# Reading a Minibinder Interface on an Archaeal HxlR-Type Protein

Target, an HTH hxlR-type domain-containing protein from Archaea: MAFNQQDGNEEICPVVSAIESVGTEARLLVLHYLFDGEKGFNELLRATKLSSKTLSLTLKFLESKSIVEREVVSTRPFKVMYRLTEKGYDLKPVFDELGRWGRKWGDSLL

Starting binder, a 78-residue minibinder: MTRDEIKARARDFSRERVGENGEMSPEFRAAVDTAADEQLDGIESQGGSLDQFEGDDDLLEIFLPVVFKNAVDIYLAQ

Predicted structure:
């Protein structure tokens, strides 16, 4: 339970909070493919290999956290583009370091 | 969402805006169906999925008025 004798700190650890927001495979994949620019739904579907339902729910969640935003770019036919917000782009260095760690240790983890 | 579910939502949206007692003429109902099918066919022809509306009521609130407006255009052109 408590990591020392008495944990008087009731604040949620910032690392845990970040992981709860972006720490699923689906969320990480979507973020990964948005770092180099905006994408439509079908581009993300093809790139991430997620099911359509999973991708839709993932995008809605990331939008609800202001990590991703969308723009309706056409109504004939209806089309939406997705891109990272400033908050979303701030995750890039974190992704780079996680990638470096994964390349160093990844074979031993699988 | 299925095509039928989205089309039912488009009919409901349109009914609330055109008819006292919620009744649409057969001609306008057909225009709504045509407008919805055109939009959904367009989405799918570009490799998209109708599941993008799943759990996303805000996106539906933007989409359904577009269908209704297109239905009005179709109806008036006849």
């Amino acid at each position: 339970m408590a990591f020392n004798q008495q944990d008087g700190n009731e604040e949620i650890c910032p690392v845990v909070s970040a992981i709860e927001s972006v720490g699923t495979e689906a969320r990480l994949l979507v973020l990964h493919y948005l770092f180099d620019g905006e994408k439509g739904f079908n581009e993300l579907l093809r790139a991430t290999k997620l099911s359509s339902k999973t991708l839709s729910l993932t995008l809605k969640f990331l939008e609800s956290k202001s990590i991703v935003e969308r723009e309706v770019v056409s109504t004939r036919p209806f089309k939406v583009m997705y891109r990272l917000t400033e908050k979303g782009y701030d995750l890039k260095p974190v992704f780079d370091e996680l990638g470096r760690w994964g390349r160093k240790w990844g074979d031993s983890l699988l | 969402m299925t095509r039928d579910e989205i089309k039912a939502r488009a009919r409901d949206f349109s009914r609330e805006r055109v008819g006292e007692n919620g009744e649409m003429s057969p001609e306008f109902r057909a225009a709504v169906d045509t407008a919805a099918d055109e939009q959904l066919d367009g989405i799918e022809s570009q490799g998209g999925s109708l599941d993008q509306f799943e759990g996303d009521d805000d996106l539906l609130e933007i989409f359904l008025p577009v269908v209704f407006k297109n239905a009005v255009d179709i109806y008036l052109a006849q």

HxlR-type proteins are DNA-binding transcription regulators of the winged helix-turn-helix family. Every structure and every outcome described here is computed, and nothing has been measured at the bench.

The site on the target combines three kinds of surface. Its helices offer F41, N42, S52, K53, S56, L57 and K60; its strands offer R70, V72, K79, V80 and Y82; its loops offer T75, R76, P77 and F78. The surface is therefore partly greasy, with F78 prominent, and partly positive, with several lysines and arginines.

The starting binder meets it mainly through helices 2, 3 and 4 and the loops between them. Binder residues F53, L59, I62 and F63 all pack on the target's F78. Binder D56 forms salt bridges with the target's K60 and R70, D58 forms one with K60, and the side chain of Q39 hydrogen-bonds to the backbone of T75 and F78.

In each question below, "the template" is the best design so far. Try to predict the answer before reading on.

## Helix 4 against the strands and F78

What happens when I62→M is made in helix 4, exchanging one greasy side chain for a longer, more flexible one? The mutant ranks better than the starting design and becomes the new template. I62 packs on the target's F78; M62 keeps that contact and adds V72. A likely reason is that the longer side chain covers more nonpolar surface. The change has a cost elsewhere, as the backbone hydrogen bond from binder Q46 to the target's N42 disappears.

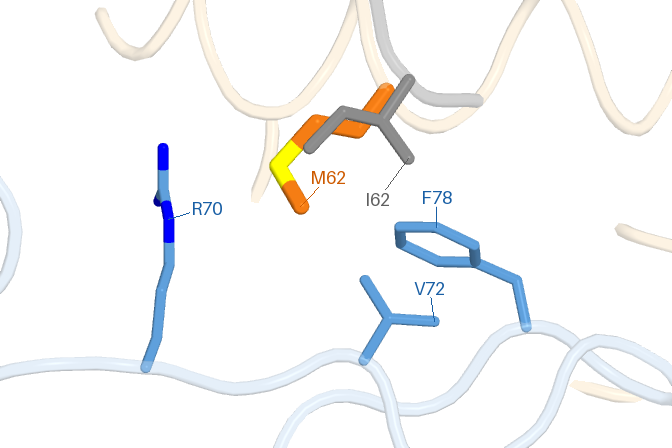
Close-up of I62→M, with the old side chain in gray, the new one in orange and the target's R70, V72 and F78 in blue. Only one of the repeated predictions is pictured each time, with dashes for its possible hydrogen bonds; the text goes by what most predictions agree on, which may be fewer bonds.

Next, three substitutions arrive together in helix 4: L59→R, F63→Y and N70→L. Does the template tolerate them? Predicted binding is far weaker, and the template stays. In the template, L59 packs on the target's R70, F78 and V80, F63 packs on F78, and N70 only grazes T75 and R76. With all three changed, the model no longer settles on a trustworthy placement for the binder, so there are no new contacts to interpret. Putting a positive charge at 59, close to the target's R70, probably hurts, but the trio cannot be separated.

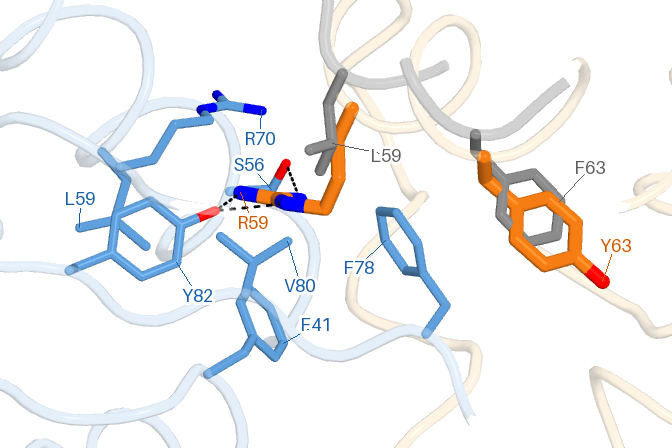
Close-up of L59→R and F63→Y, with the target's R70, F78, V80 and nearby residues.

Suppose instead that Q39→I in helix 2 is combined with D58→L and L59→V in helix 4. Is a greasier binder a better one? This mutant comes out far behind in the prediction, so it is set aside. The template's Q39 side chain hydrogen-bonds to the backbone of the target's T75 and F78, D58 makes a salt bridge with K60, and L59 packs on R70, F78 and V80. Again the predicted pose is too uncertain to read. Two of the substitutions remove side chains suited to polar or charged partners, which may explain the fall, though no single one can be blamed.

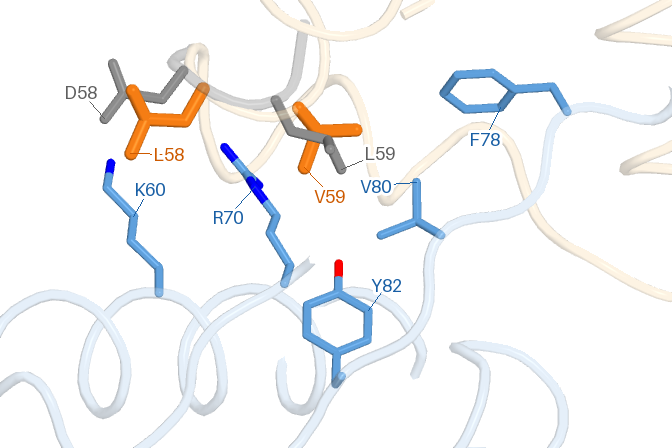
Close-up of L59→V and D58→L, with the target's K60, R70, F78, V80 and Y82.

Now M62→I restores the original residue in helix 4, together with N70→Q farther along the same helix and E20→D in a loop. Does the combination move the prediction? It barely does: the mutant ranks about level with the template, which is kept. I62 packs on the target's F78 but loses V72, while Q70 packs on R76, which N70 only brushed. Position 20 has no steady target contact with either acid. A small loss at 62 and a small gain at 70 might offset each other, but the trio does not prove it.

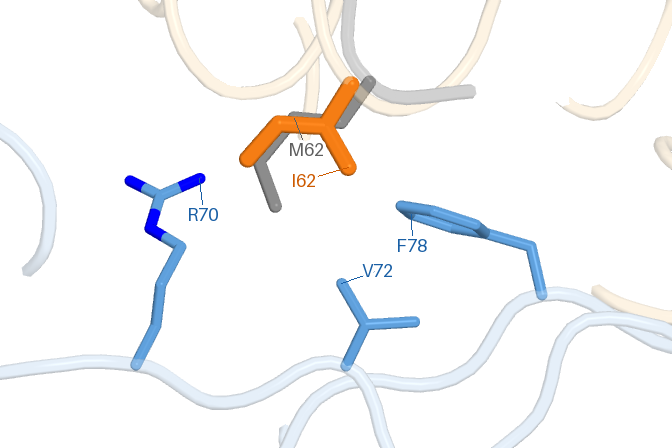
Close-up of M62→I, with the target's R70, V72 and F78.

## Helix 2, the following loop and helix 3

Consider Q39→K in helix 2 with S49→W in the loop that follows. Can a charge and a large aromatic ring improve this edge? By the model, the mutant is far less likely to bind, and the template is unchanged. Q39 is the residue whose side chain hydrogen-bonds to the backbone of the target's T75 and F78; S49 has no steady contact in the template. No reliable pose emerges for K39 or W49. A lysine here adds positive charge near the target's R76, a plausible problem, but the bulky tryptophan could equally be responsible.

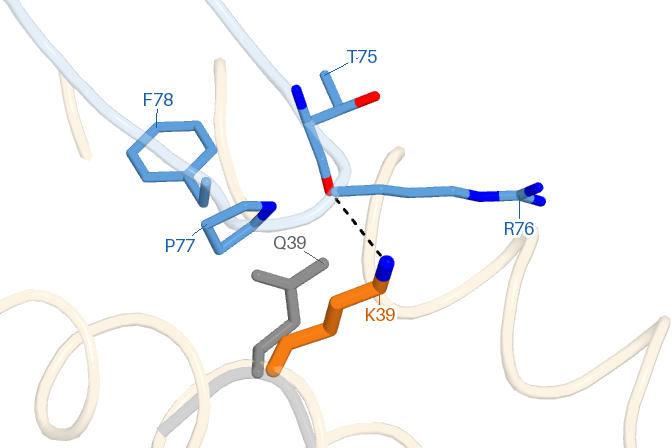
Close-up of Q39→K, with the target's T75, R76, P77 and F78.

What if E54→A removes a charged side chain from helix 3? Predicted affinity stays about the same, so the template stands. Residue 54 reaches the target's S56 through a backbone hydrogen bond, and that bond is present with either residue. The result makes sense if the glutamate side chain contributes little, since the contact seen here does not depend on it.

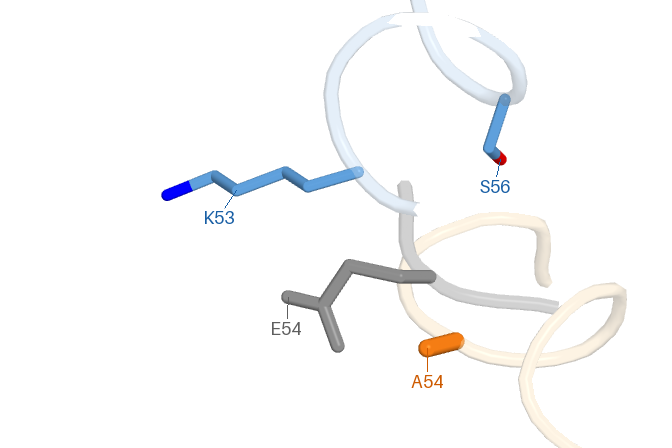
Close-up of E54→A, with the target's K53 and S56.

## Position 63 facing F78

F63 sits in helix 4 and packs on the target's F78. Would F63→Y, which keeps the ring but adds a hydroxyl, serve as well? The mutant ranks worse, and F63 remains in the template. Y63 still packs on F78, so the listed contact does not account for the drop. The added polarity in a greasy spot is a possible cause.

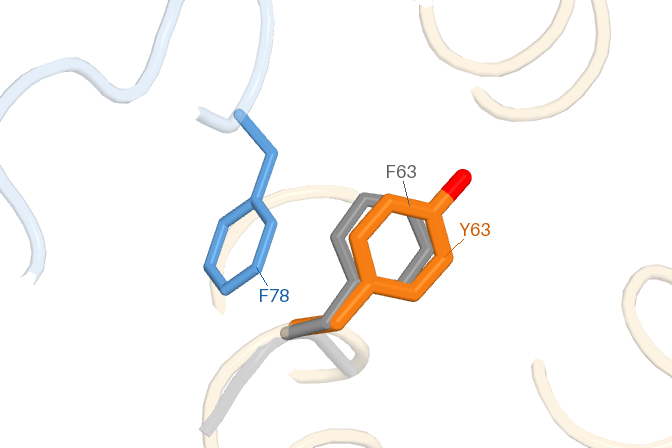
Close-up of F63→Y, with the target's F78.

If polarity is a concern, what about F63→V, which stays nonpolar but is much smaller? Predicted binding is weaker here too, and the template does not change. V63 still touches the target's F78, and binder Q39 now packs on F78 as well. That extra contact does not rescue the design. The smaller side chain probably offers less surface to the target's phenylalanine.

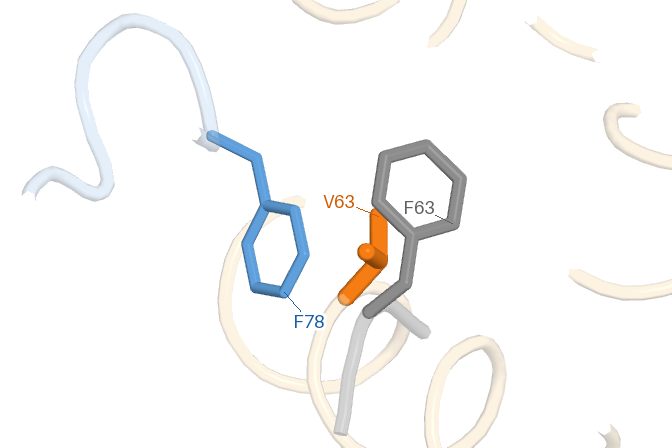
Close-up of F63→V, with the target's F78.

## The loop at 55 and its neighbors

Two substitutions come together: Q46→N at the end of helix 2, and G55→Y in the loop after helix 3. Does a large ring at 55 help or get in the way? The mutant comes out ahead in the prediction, and both changes enter the template. G55 only skims the target's K53-K60 helix at K60, whereas Y55 packs on K53 and S56. N46 merely grazes P77 and K79, where Q46 had packed on P77.

The neighbors shift as well. Binder Q52 gains a hydrogen bond to the target's Y82, M62 packs on R70, and V66 packs on F78. In exchange, D51 loses its packing on S52, F53 loses F78, and E54 loses its backbone hydrogen bond to S56. The new aromatic contact is a reasonable explanation for the gain, though the pair was not split.

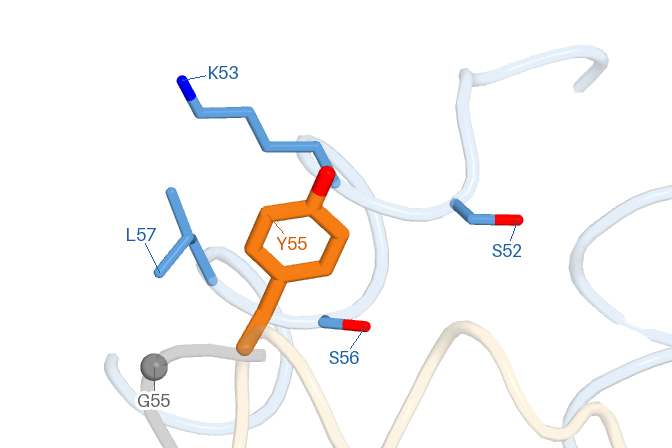
Close-up of G55→Y, with the target's S52, K53, S56 and L57.

With Y55 in place, try Q52→L in helix 3 alongside N70→E in helix 4. Is a new salt bridge worth a lost hydrogen bond? This mutant ranks worse, so neither substitution is kept. L52 still packs on the target's F41 but gives up the hydrogen bond to Y82. E70 gains a salt bridge with R76, and L59 regains packing on V80, while M62 loses R70. The lost polar contact at 52 may matter, but the pair leaves the cause open.

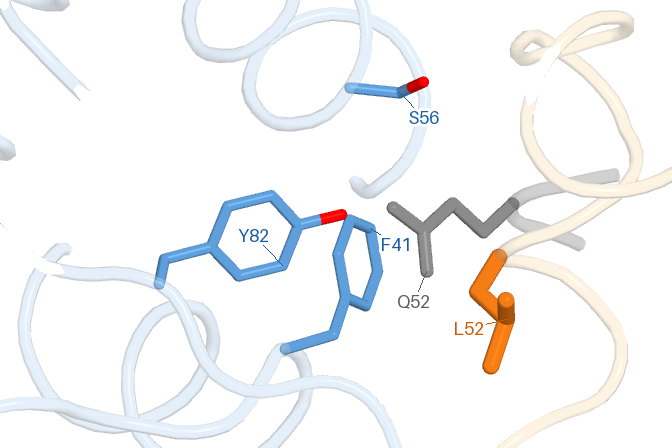
Close-up of Q52→L, with the target's F41, S56 and Y82.

What follows from D51→K in helix 3, made with M62→Y and K69→Q in helix 4? Predicted affinity falls far below the template's, and the template is retained. Yet the contacts look almost untouched: residue 51 still just grazes the target's S52, Y62 packs on R70 and F78 as M62 did, and residue 69 has no steady contact either way. These contacts do not explain the large loss. Reversing the charge at 51, on a side of the target that carries lysines, is one suspect among three.

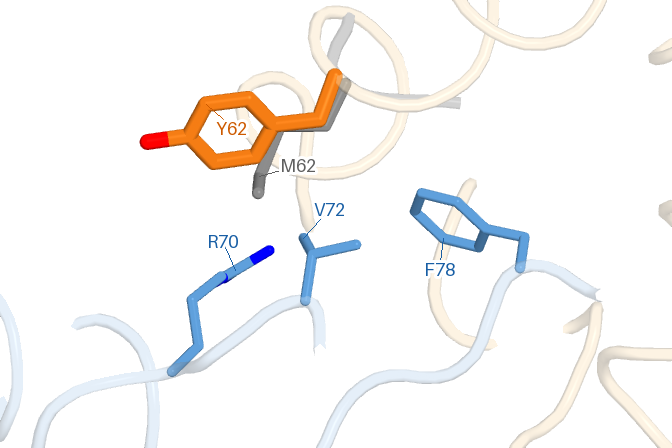
Close-up of M62→Y, with the target's R70, V72 and F78.

Can acids replace the neutral side chains here, with Q52→E in helix 3 and Y55→D in the loop, while M62→I reverts helix 4? The mutant comes out far behind, and the template holds. E52 packs on the target's F41 and Y82 and keeps a hydrogen bond to Y82. I62 packs on V72 and F78 instead of R70 and F78. Y55, however, gives up its packing on K53 and S56, and D55 makes only a backbone hydrogen bond to K60.

Binder D51 gains packing and a hydrogen bond at S52, but D58 loses its salt bridge with K60. Losing both the aromatic packing and that charge pair probably weighs more than the gains, though three changes are mixed together.

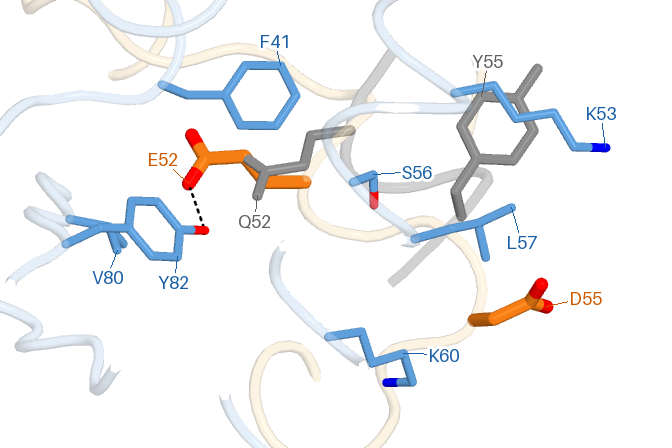
Close-up of Q52→E and Y55→D, with the target's F41, K53, S56, K60 and Y82.

Y55→D returns in different company, with Q52→L in helix 3 and F63→Y in helix 4. Does the new setting suit it better? By the model, this mutant is far less likely to bind, and nothing is carried forward. The template's Y55 packs on the target's K53 and S56, Q52 packs on F41 and hydrogen-bonds to Y82, and F63 packs on F78. The prediction gives no dependable view of what replaces them. Swapping a ring for a small acid at 55 may contribute, but so may either partner.

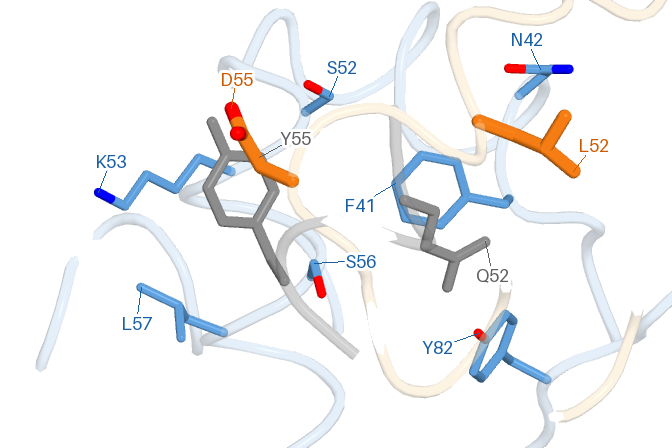
Close-up of Y55→D and Q52→L, with the target's F41, K53, S56 and Y82.

## Helix 4 again, from 63 to its far end

The template has changed since F63→Y was first made alone. Does the same substitution fare differently beside Y55? It does not: the mutant again ranks worse, and F63 stays. Both the phenylalanine and the tyrosine pack on the target's F78. As before, the contact list is silent on the reason, and the tyrosine's extra polarity remains a fair guess.

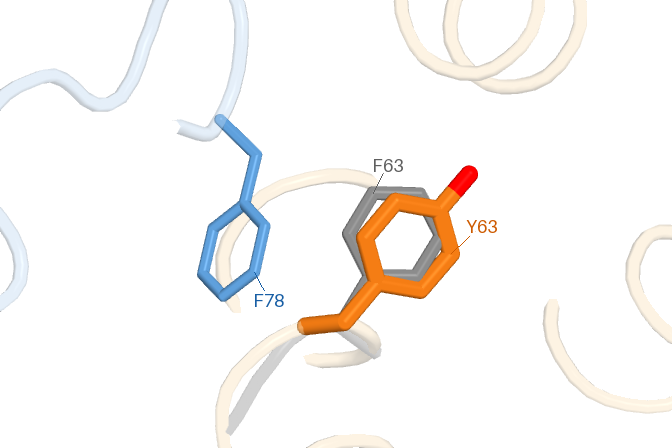
Close-up of F63→Y in the later template, with the target's F78.

Three conservative substitutions now come together: D12→E in helix 1, and N70→Q and D73→E in helix 4. Can such modest changes register? Predicted binding is stronger, and all three join the template. Q70 packs on the target's R76, which N70 barely reached, and E73 keeps the salt bridge that D73 made with R76. Residue 12 has no steady target contact before or after. The longer side chain at 70 probably helps cover R76, but the gain belongs to the trio.

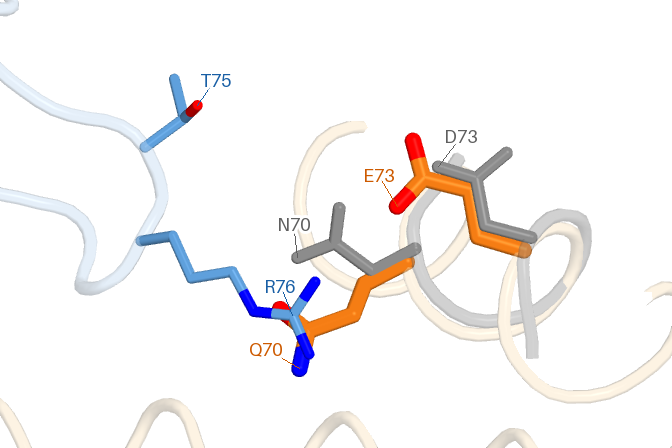
Close-up of N70→Q and D73→E, with the target's T75 and R76.

## The loop before helix 3 and its contacts

What does an acid do in the loop before helix 3? G48→D is made there, with F63→L and P65→E in helix 4. The mutant ranks better and becomes the template. G48 had a backbone hydrogen bond to the target's N42; D48 forms a salt bridge with K79 instead, and binder S49 takes up a backbone hydrogen bond to N42. L63 still packs on F78, and residue 65 touches nothing steadily.

Binder F53 also regains F78, while Q39 loses P77 and Q52 loses its hydrogen bond to Y82. Pairing a negative side chain with a lysine is a sensible source of the gain, but the separate effects of L63 and E65 are unknown.

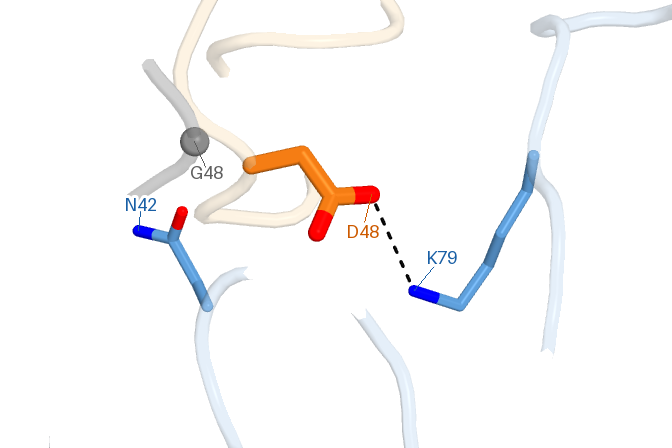
Close-up of G48→D, with the target's N42 and K79.

F53 in helix 3 packs on the target's F78. Is F53→Y as costly as a tyrosine at 63? Here the predicted affinity is about the same, and the template keeps F53. Y53 still packs on F78; binder Q39 gains P77 while I43 loses F78. The retained ring contact fits the even result, and the hydroxyl seems to be tolerated at this position.

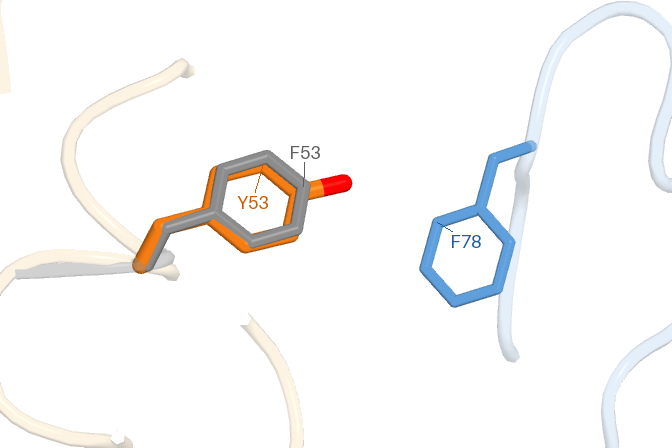
Close-up of F53→Y, with the target's F78.

Finally, does G47→S, adding a small polar side chain in the loop, change the outlook? The mutant is about as likely to bind as the template, by the model, so G47 is kept. Residue 47 makes a backbone hydrogen bond to the target's N42 either way, which fits the level result. Two contacts nearby vanish, I43 with F78 and the backbone hydrogen bond from S49 to N42, without a visible penalty.

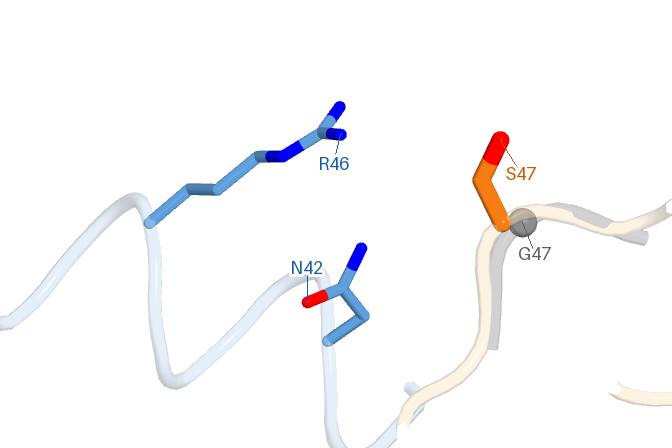
Close-up of G47→S, with the target's N42 and R46.

## The whole interface

The overall best is the template carrying D48, L63 and E65 on top of the earlier accepted changes: E12, N46, Y55, M62, Q70 and E73. It ranks far better than the starting design, and its predicted interface is confident.

Final binder: MTRDEIKARAREFSRERVGENGEMSPEFRAAVDTAADEQLDGIESNGDSLDQFEYDDDLLEMLLEVVFKQAVEIYLAQ

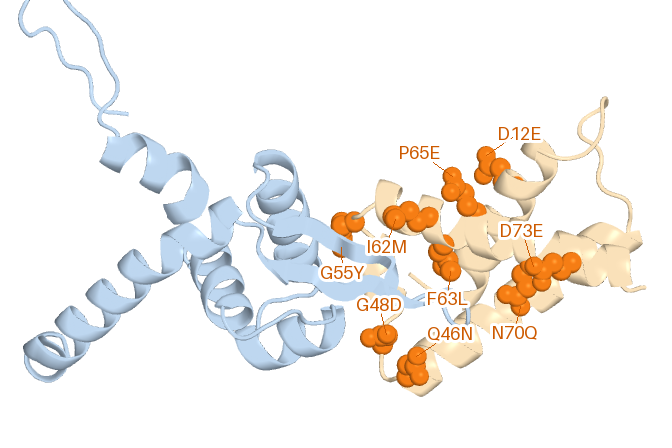
The whole final complex, with the target in pale blue, the binder in pale orange and the side chains that differ from the start as orange spheres.

What does this target want from a binder? The predictions favor a greasy cluster around the target's F78, built from binder I43, F53, L59, M62, L63 and V66. Position 62 favors methionine over isoleucine when tested alone, while tyrosine there appears only in a trio that falls far behind. At 63, tyrosine and valine each rank worse alone; leucine is accepted, but only as part of a group. Position 53 is more forgiving and takes phenylalanine or tyrosine equally well. Arginine and valine at 59 appear only in failing groups, so keeping leucine is the cautious choice.

Around that cluster, the predictions favor acids facing the target's positive residues: D48 toward K79, D56 toward K60 and R70, D58 toward K60, and E73 toward R76. D56 was never varied, so its value is inferred from its contacts alone. An acid is not welcome everywhere, though. Y55 packs on K53, and both groups that replace it with aspartate fall far behind.

Position 39 favors a neutral polar side chain that can reach the backbone of T75 and F78; isoleucine and lysine both appear in groups that fail badly. Glutamine at 52 is also best left alone, although the final design does well without its hydrogen bond to Y82. Glutamine at 70 gives contact with R76 and sits in one level and one improved group. Where the binder's contact runs through its backbone, as at 47 and 54, the side chain matters little in the single substitutions tried.

The main things to avoid are polarity at 63, a shrunken side chain there, and, with less certainty, new positive charge at 39, 51 or 59.